# Side-chain edits in a minibinder for ribosome-binding factor A

The target was ribosome-binding factor A from Bacillota.

Target sequence: MLSHRGDQAGMKGQRSQRVNSEMQRELSAIIAGPLKNKEPELKGLISVTGADVAPDLKTAKIYVSVLAKNDEDKKQAFAILRENAGFLRHELASVMRMRTVPELTIIEDGSMAYGAHIDQLLDELNRK

Starting binder sequence: DDYYFERLLNAEDPDEFLDIMSEFIRDQRRRGESAREVLKMLEEKAKIIKRRLDERVREDPSEKGRAEMIIDLLEVIINKIKKMLAQ

Computed backbone of the complex, before any changes:
Amino acid sequence: MLSHRGDQAGMKGQRSQRVNSEMQRELSAIIAGPLKNKEPELKGLISVTGADVAPDLKTAKIYVSVLAKNDEDKKQAFAILRENAGFLRHELASVMRMRTVPELTIIEDGSMAYGAHIDQLLDELNRK
Amino acid sequence: DDYYFERLLNAEDPDEFLDIMSEFIRDQRRRGESAREVLKMLEEKAKIIKRRLDERVREDPSEKGRAEMIIDLLEVIINKIKKMLAQ
Repeated sequence: MLSHRGDQAGMKGQRSQRVNSEMQRELSAIIAGPLKNKEPELKGLISVTGADVAPDLKTAKIYVSVLAKNDEDKKQAFAILRENAGFLRHELASVMRMRTVPELTIIEDGSMAYGAHIDQLLDELNRK
Repeated sequence: DDYYFERLLNAEDPDEFLDIMSEFIRDQRRRGESAREVLKMLEEKAKIIKRRLDERVREDPSEKGRAEMIIDLLEVIINKIKKMLAQ
């Protein structure tokens, strides 16, 4: 269950949605900066589309969409992300104000970041 | 055309980049360029843009994220056009 669209959630869910949103924002920055510097083979446009921290705060599902030139680069991107889940957790611990930072599980989000825009320009190129 | 090239090189986010790319494509198609001719132009411009971005990153490392975003978008778009034309 993705929770990045939780602005209408009930009052009991507000705290977990704030944590999810903060985690999503911080992981986006960590992936775009430190991780890309550490892993030059990480190709493509990487979007953190949601975070879902478990109620016990021991684990979190991190939903990620990758826009890459081909399927092989996409598979490699997810392999790199998963191999670096510990690094991401470590970097996240430096910036979040949590007593414990959850273990991260990277989950592929099949939604298409910028896909509609890209499809539109391809349609324009193919216009008769 | 240097007008689109400079704007692509300076794009701040993917939506801005894609808007400029759409303008370029519409302009080329209006001028009668085929999809294959546009692909060739994009491949040539991408090489130049990559060289210029590499130079900017060497001079100012804070440009690295923006440079990688532009290069990634170019590679994605070029590959999708190649796949479209191979059908």

All structures, and every judgement of whether an edit strengthened, weakened or preserved binding, came from computation rather than measurement.

## Binder helix 4 and the target's loops and strands

In the first trial, E68Q was predicted to be an affinity-neutral change. The binder's E68, on helix 4, had only grazed target K36, and the glutamine made no steady contact. The charge apparently contributed little in this setting, and the starting design remained the current lead.

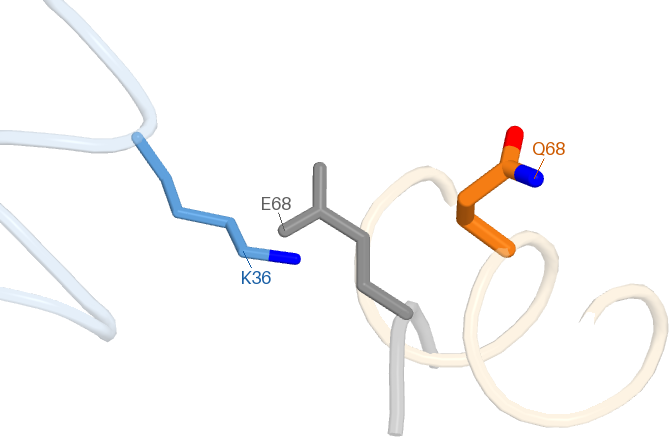
The E68Q edit near target K36, with the old side chain in gray, the new one in orange and the target in blue. Only one of the repeated predictions is pictured each time, with dashes for its possible hydrogen bonds; the text counts only contacts that most of the models share.

The second trial paired G65N with D72T, both on helix 4, and gave a predicted gain in affinity. G65 had lacked a steady partner, whereas the asparagine just reached target A32. D72 had lain loosely beside target K36, G44 and L45, while the threonine settled against G44 and L45. A neutral, methyl-bearing side chain plausibly suited the leucine better than a carboxylate did, although neither edit was tested alone. Both were carried forward in the new current lead.

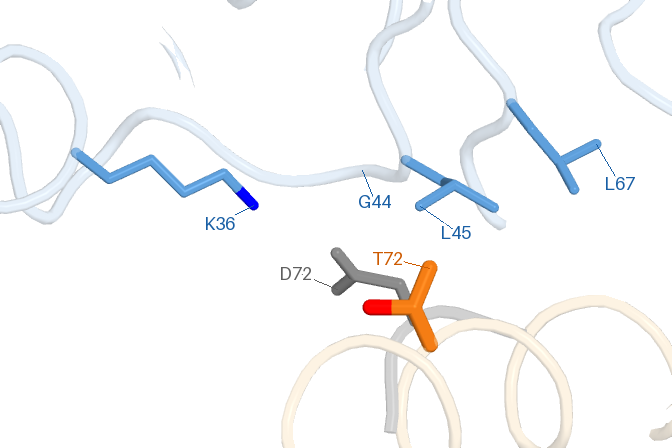
The D72T edit with target K36, G44, L45 and L67.

The binder bearing V76D was predicted to engage the target less tightly than the current lead. The valine, on helix 4, had rested against target L67 and A68; the aspartate kept L67 but lost A68. Contacts shifted elsewhere too, but the likely cost was placing a charge against a nonpolar strand residue. V76 was retained.

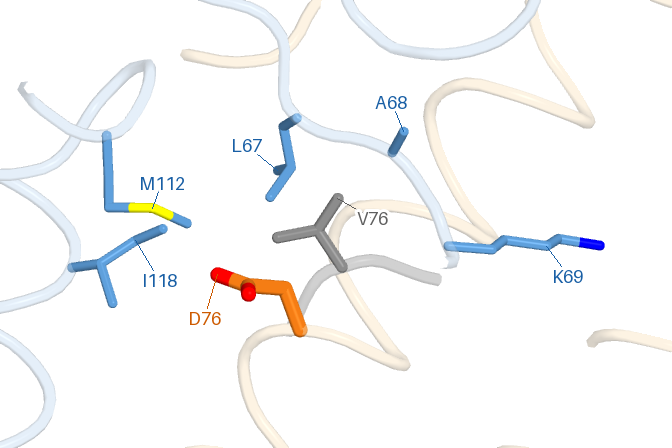
The V76D edit with target L67, A68, K69, M112 and I118.

## The target helix from H117 to N126

The D19S variant was expected to bind on par with the current lead. On binder helix 2, D19 had formed a hydrogen bond to target H117, which the shorter serine only brushed. The bond therefore seemed dispensable, but the edit offered no advantage and was not kept.

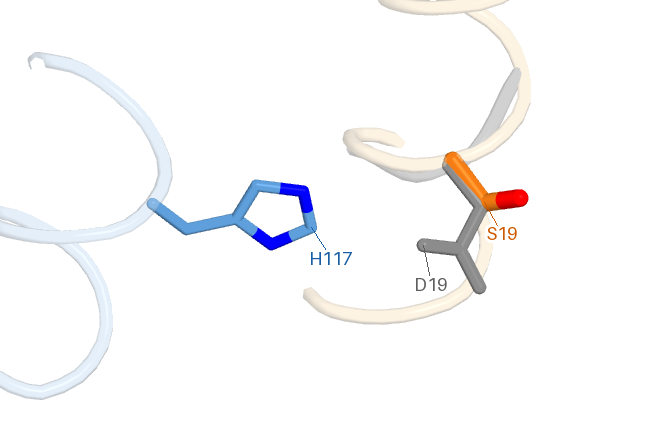
The D19S edit beside target H117.

Together, R26K and M84N were affinity-neutral in the prediction. On helix 2, the lysine lay against target E124 as the arginine had, preserving a positive charge beside an acidic partner. On helix 4, M84 had covered target L125 and N126, whereas the asparagine made only glancing contact with L122 and N126. The methionine's packing may have been peripheral, and the current lead stood.

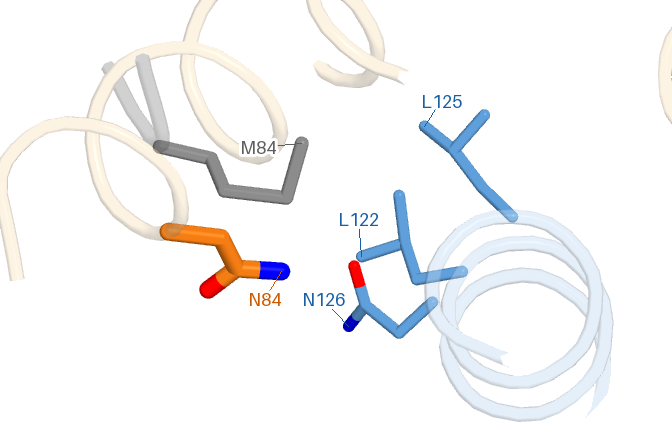
The M84N edit with target L122, L125 and N126.

The next trial, L18A, brought a large predicted loss in affinity. From helix 2, the leucine had spanned target Y114, H117 and I118, but the alanine reached H117 alone. Binder D15 also lost Y114, and I25 lost target E124. A new salt bridge from binder K80 to target D119 did not make up the difference, suggesting that the leucine's nonpolar bulk anchored this region. L18 was kept.

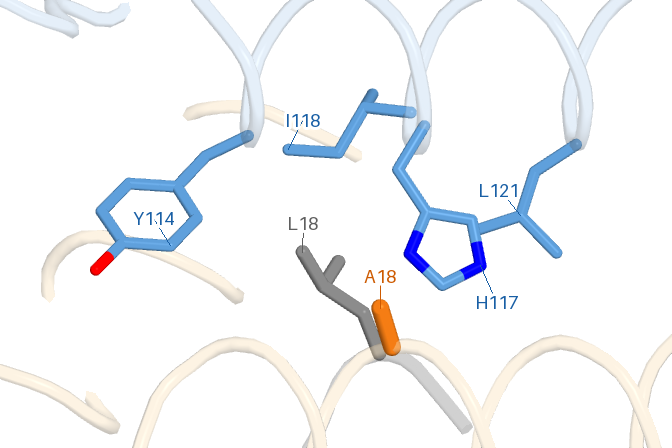
The L18A edit with target Y114, H117, I118 and L121.

## The periphery and the face of helix 4

The binder carrying E12K was predicted to hold the target about as tightly as the current lead. Neither side chain at this loop position made steady contact with the target, which probably explained why reversing the charge mattered so little. A hydrogen bond from binder K64 to target N37 disappeared without evident cost. The edit was not adopted.

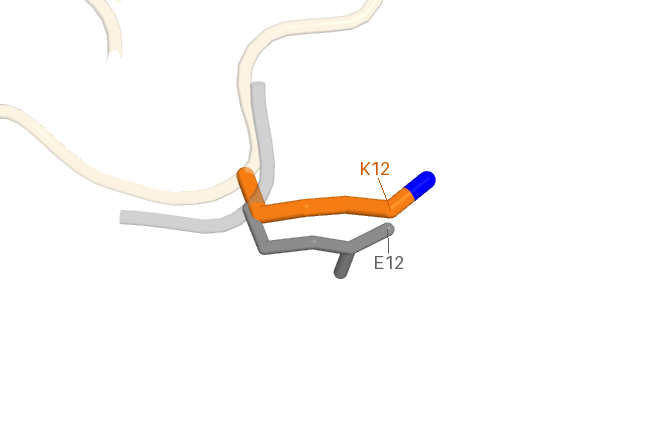
The E12K edit, with no target residue close enough to be drawn.

For I77A, weaker binding was expected than for the current lead. The isoleucine on helix 4 had pressed against target L121, while the alanine lost that partner and only skimmed I118 and L122. Although binder I81 gained contact with L122, the smaller side chain probably left the hydrophobic interface underfilled. I77 stayed.

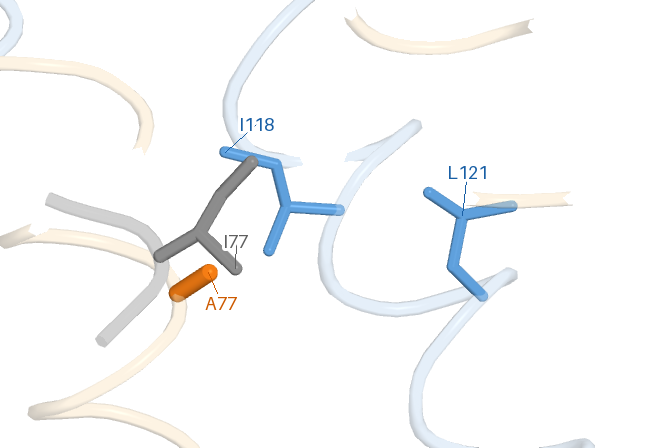
The I77A edit with target I118 and L121.

M69N, also on helix 4, was computed to be an affinity-enhancing change. In the current lead the methionine had made only slight contact with target L45, whereas the asparagine sat against it. Binder T72 gained target L67, and K64 exchanged its hydrogen bond to N37 for one to the backbone of target K36, though V76 lost target A68. The shorter side chain may have let the helix seat better, so that fit mattered more than hydrophobicity here. M69N joined G65N and D72T in the current lead.

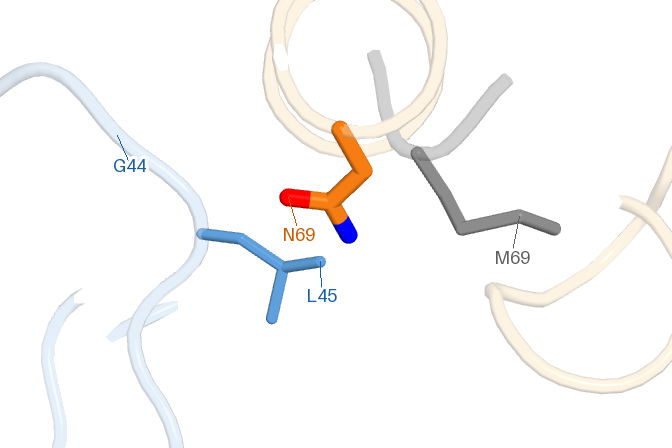
The M69N edit with target G44 and L45.

The I71S variant showed a large loss in predicted affinity. Neither residue at this helix 4 position had a steady target partner, so direct contacts did not explain the result. Helix 2 nevertheless changed its grip: L18 lost target Y114 and gained L121, D19 lost its bond to H117, and I25 lost E124. The isoleucine may have supported the binder's own fold, and it was retained.

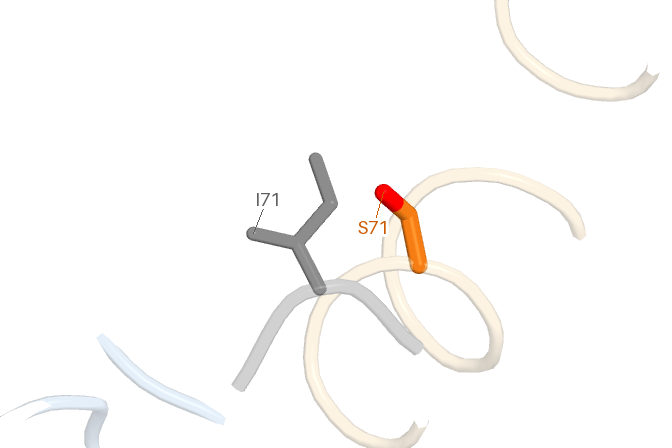
The I71S edit, with no target residue near enough to be shown.

## Binder helix 2 and its counterparts on helix 4

With D15L and E75D together, the binder was predicted to engage the target far less tightly than the current lead. On helix 2, the leucine met target Y114 as the aspartate had; on helix 4, shortening E75 loosened its contact with target K69. Binder L18 also lost Y114 and I118, while L73 and V76 gained I118. This rearrangement may have been the cost, but it could not be assigned to either edit, and both were discarded.

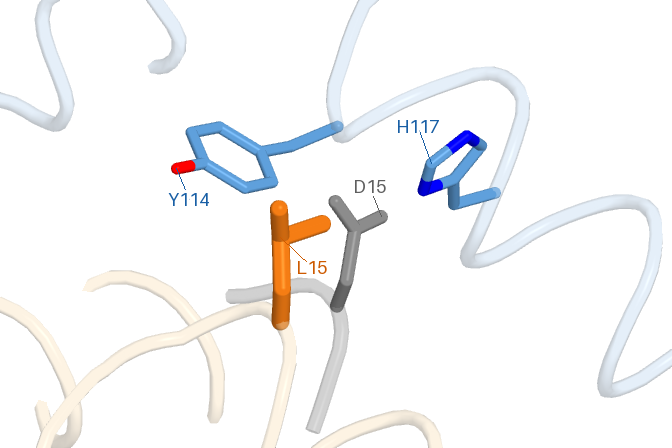
The D15L edit with target Y114 and H117.

The variant combining D15V and N69M was expected to bind more weakly than the current lead. The valine gave up close contact with target Y114, only grazing it and H117. The restored methionine still met target L45, but binder P14 lost L45, N65 lost target A32, and K64 lost its backbone bond to K36. The result agreed with the earlier preference for N69, although the valine may have shared the blame. Neither edit was kept.

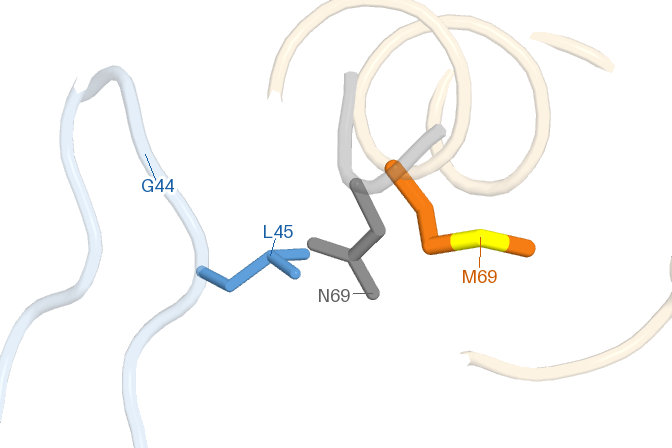
The N69M edit with target G44 and L45.

S22L was an affinity-reducing change in the model. The serine on helix 2 had lightly touched target H117, L121 and E124, and the leucine made fuller contact with Q120, L121 and E124. Meanwhile, binder K64 and N65 lost their respective contacts with the K36 backbone and A32. Added bulk in one place may have tilted the binder away in another, and S22 remained.

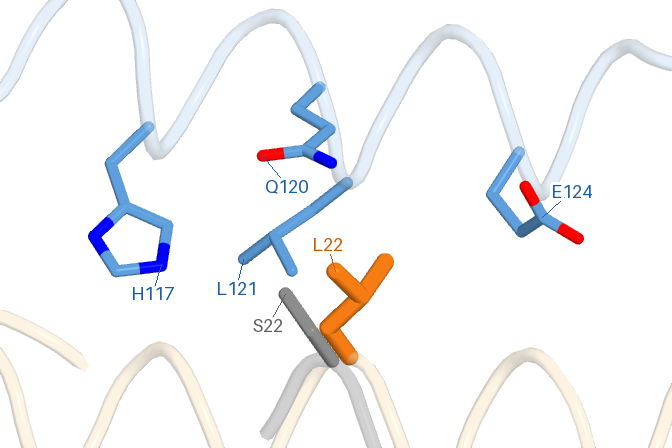
The S22L edit with target H117, Q120, L121 and E124.

R29K produced essentially no change in predicted affinity. Like the arginine, the lysine reached from helix 2 to hydrogen-bond with the backbone of target L125 and R127 while lying along L125. Either long, basic side chain appeared able to serve the end of this target helix. The bond from binder D19 to H117 vanished, again without apparent penalty, and the current lead was unchanged.

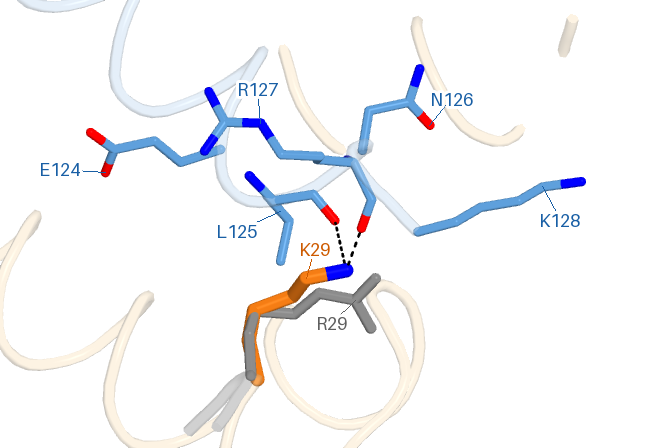
The R29K edit with target E124, L125, N126, R127 and K128.

## The target's K36 region and the surface around I118

The binder bearing K64H and E68D, both on helix 4, was predicted to hold the target less tightly than the current lead. The histidine had no steady contact in place of the lysine's bond to the target K36 backbone. E68 had by now acquired a salt bridge to K36 and a hydrogen bond to the G44 backbone; the aspartate preserved both but lost the glutamate's contact with target K43. Reduced reach at either position could have been responsible, and both edits were dropped.

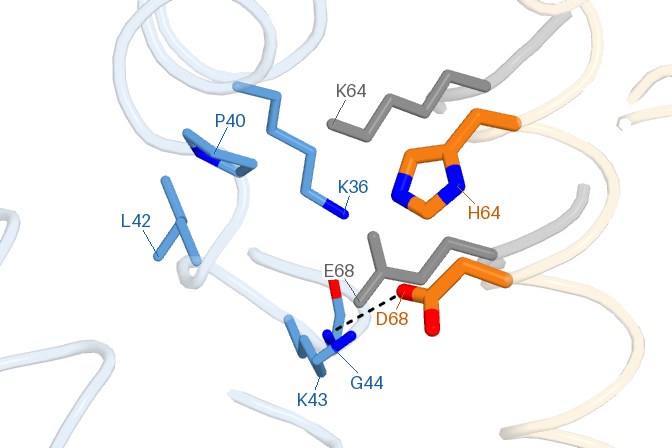
The K64H and E68D edits with target K36, P40, L42, K43 and G44.

The D19S and K80I variant was expected to show weaker binding than the current lead. The serine again gave up the hydrogen bond to target H117. On helix 4, K80 had stretched across target M112, I118 and L122, whereas the isoleucine retained only L122. Since D19S had been neutral in an earlier lead, suspicion fell mainly on K80I, though this trial did not isolate it. The pair was not carried forward.

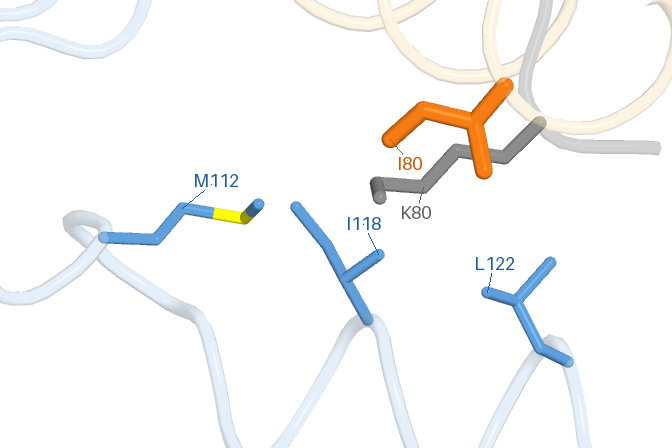
The K80I edit with target M112, I118 and L122.

P14T was predicted to be a strongly affinity-reducing change. The threonine on helix 2 met target L45 and Y114 just as the proline had, so its own contacts did not account for the loss. Further along, binder D15 traded packing against Y114 for a hydrogen bond, D19 lost its bond to H117, and I25 lost target E124. Proline's rigid ring may have helped position the helix, and P14 was retained.

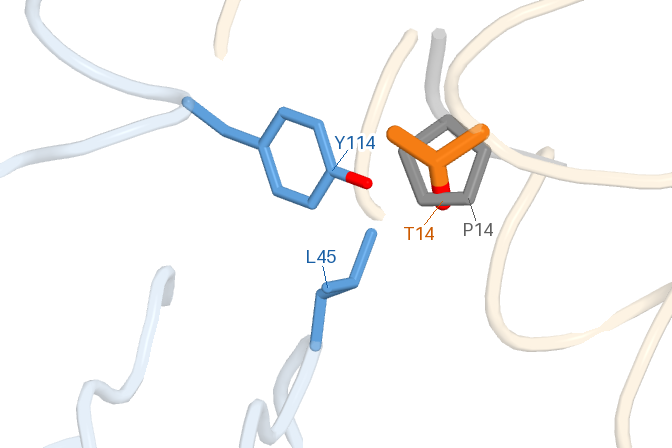
The P14T edit with target L45 and Y114.

K80M, tested alone, gave a large predicted loss in affinity. The methionine kept target I118 and L122 but not M112, while binder K64, T72 and E75 lost their respective contacts with the target's K36 backbone, L67 and K69. Both nonpolar replacements of K80 had thus lost M112. Lysine probably suited the site by laying its hydrocarbon stem over nonpolar residues while leaving its charged tip solvated, and it stayed.

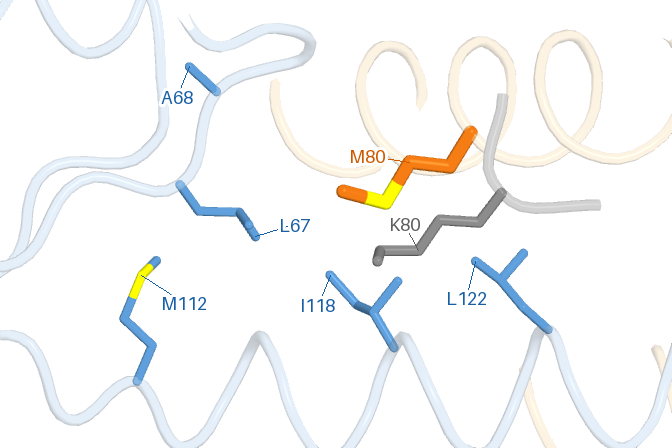
The K80M edit with target L67, A68, M112, I118 and L122.

The binder bearing M21I was predicted to engage the target about as tightly as the current lead. Both side chains on helix 2 rested against target L121, suggesting tolerance of different nonpolar shapes. New contacts from binder D15 to H117 and from I81 to L122 brought no clear benefit, and the edit was not adopted.

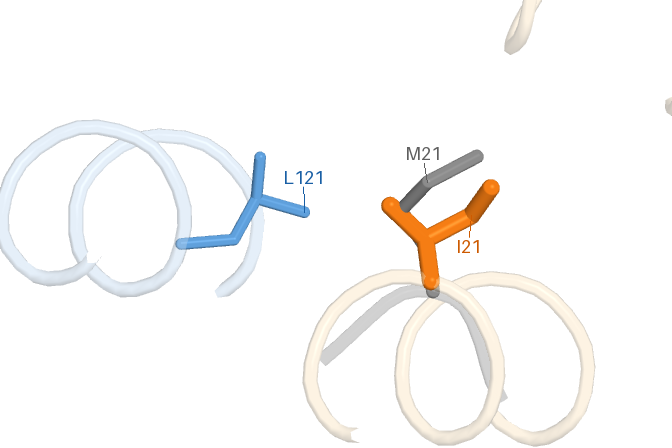
The M21I edit beside target L121.

## What the target asked of a binder

The best design overall carried G65N, M69N and D72T. It was predicted to bind far better than the starting design, with a confidently modelled interface.

Final binder sequence: DDYYFERLLNAEDPDEFLDIMSEFIRDQRRRGESAREVLKMLEEKAKIIKRRLDERVREDPSEKNRAENIITLLEVIINKIKKMLAQ

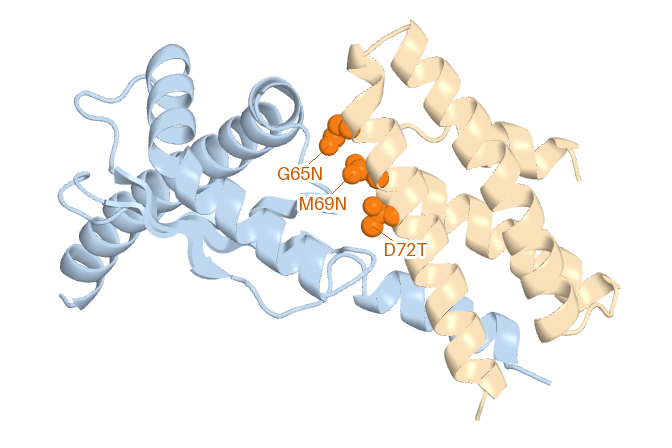
The whole final complex, with the target in pale blue, the binder in pale orange and the side chains that differ from the start as orange spheres.

The predictions favored nonpolar cover for the target surface running from Y114 through I118 and L121 to L125. Binder L18 and I77 needed their bulk, position 21 accepted methionine or isoleucine, and K80 was preferred to a purely nonpolar replacement. Binder I25, A35, V38 and I81 also met L125, but were never varied. At the end of that target helix, arginine or lysine served at binder position 29.

Against target A32 to L45 and the L67 strand, the predictions favored compact, neutral side chains at binder positions 65, 69 and 72, with only N69 tested alone, and nonpolar V76. The long, charged K64 and E68 were preferred as a pair to shorter replacements. Binder positions 12 and 19 appeared permissive.

The edits to avoid, on these predictions, were those that shrank the hydrophobic anchors, put an acid at position 76, enlarged S22 to leucine, or replaced P14 or I71, whose roles seemed structural. Nonpolar residues at position 15 appeared only in unfavorable pairs and remained suspect. Neither more hydrophobicity nor more local contact was sufficient to improve predicted binding.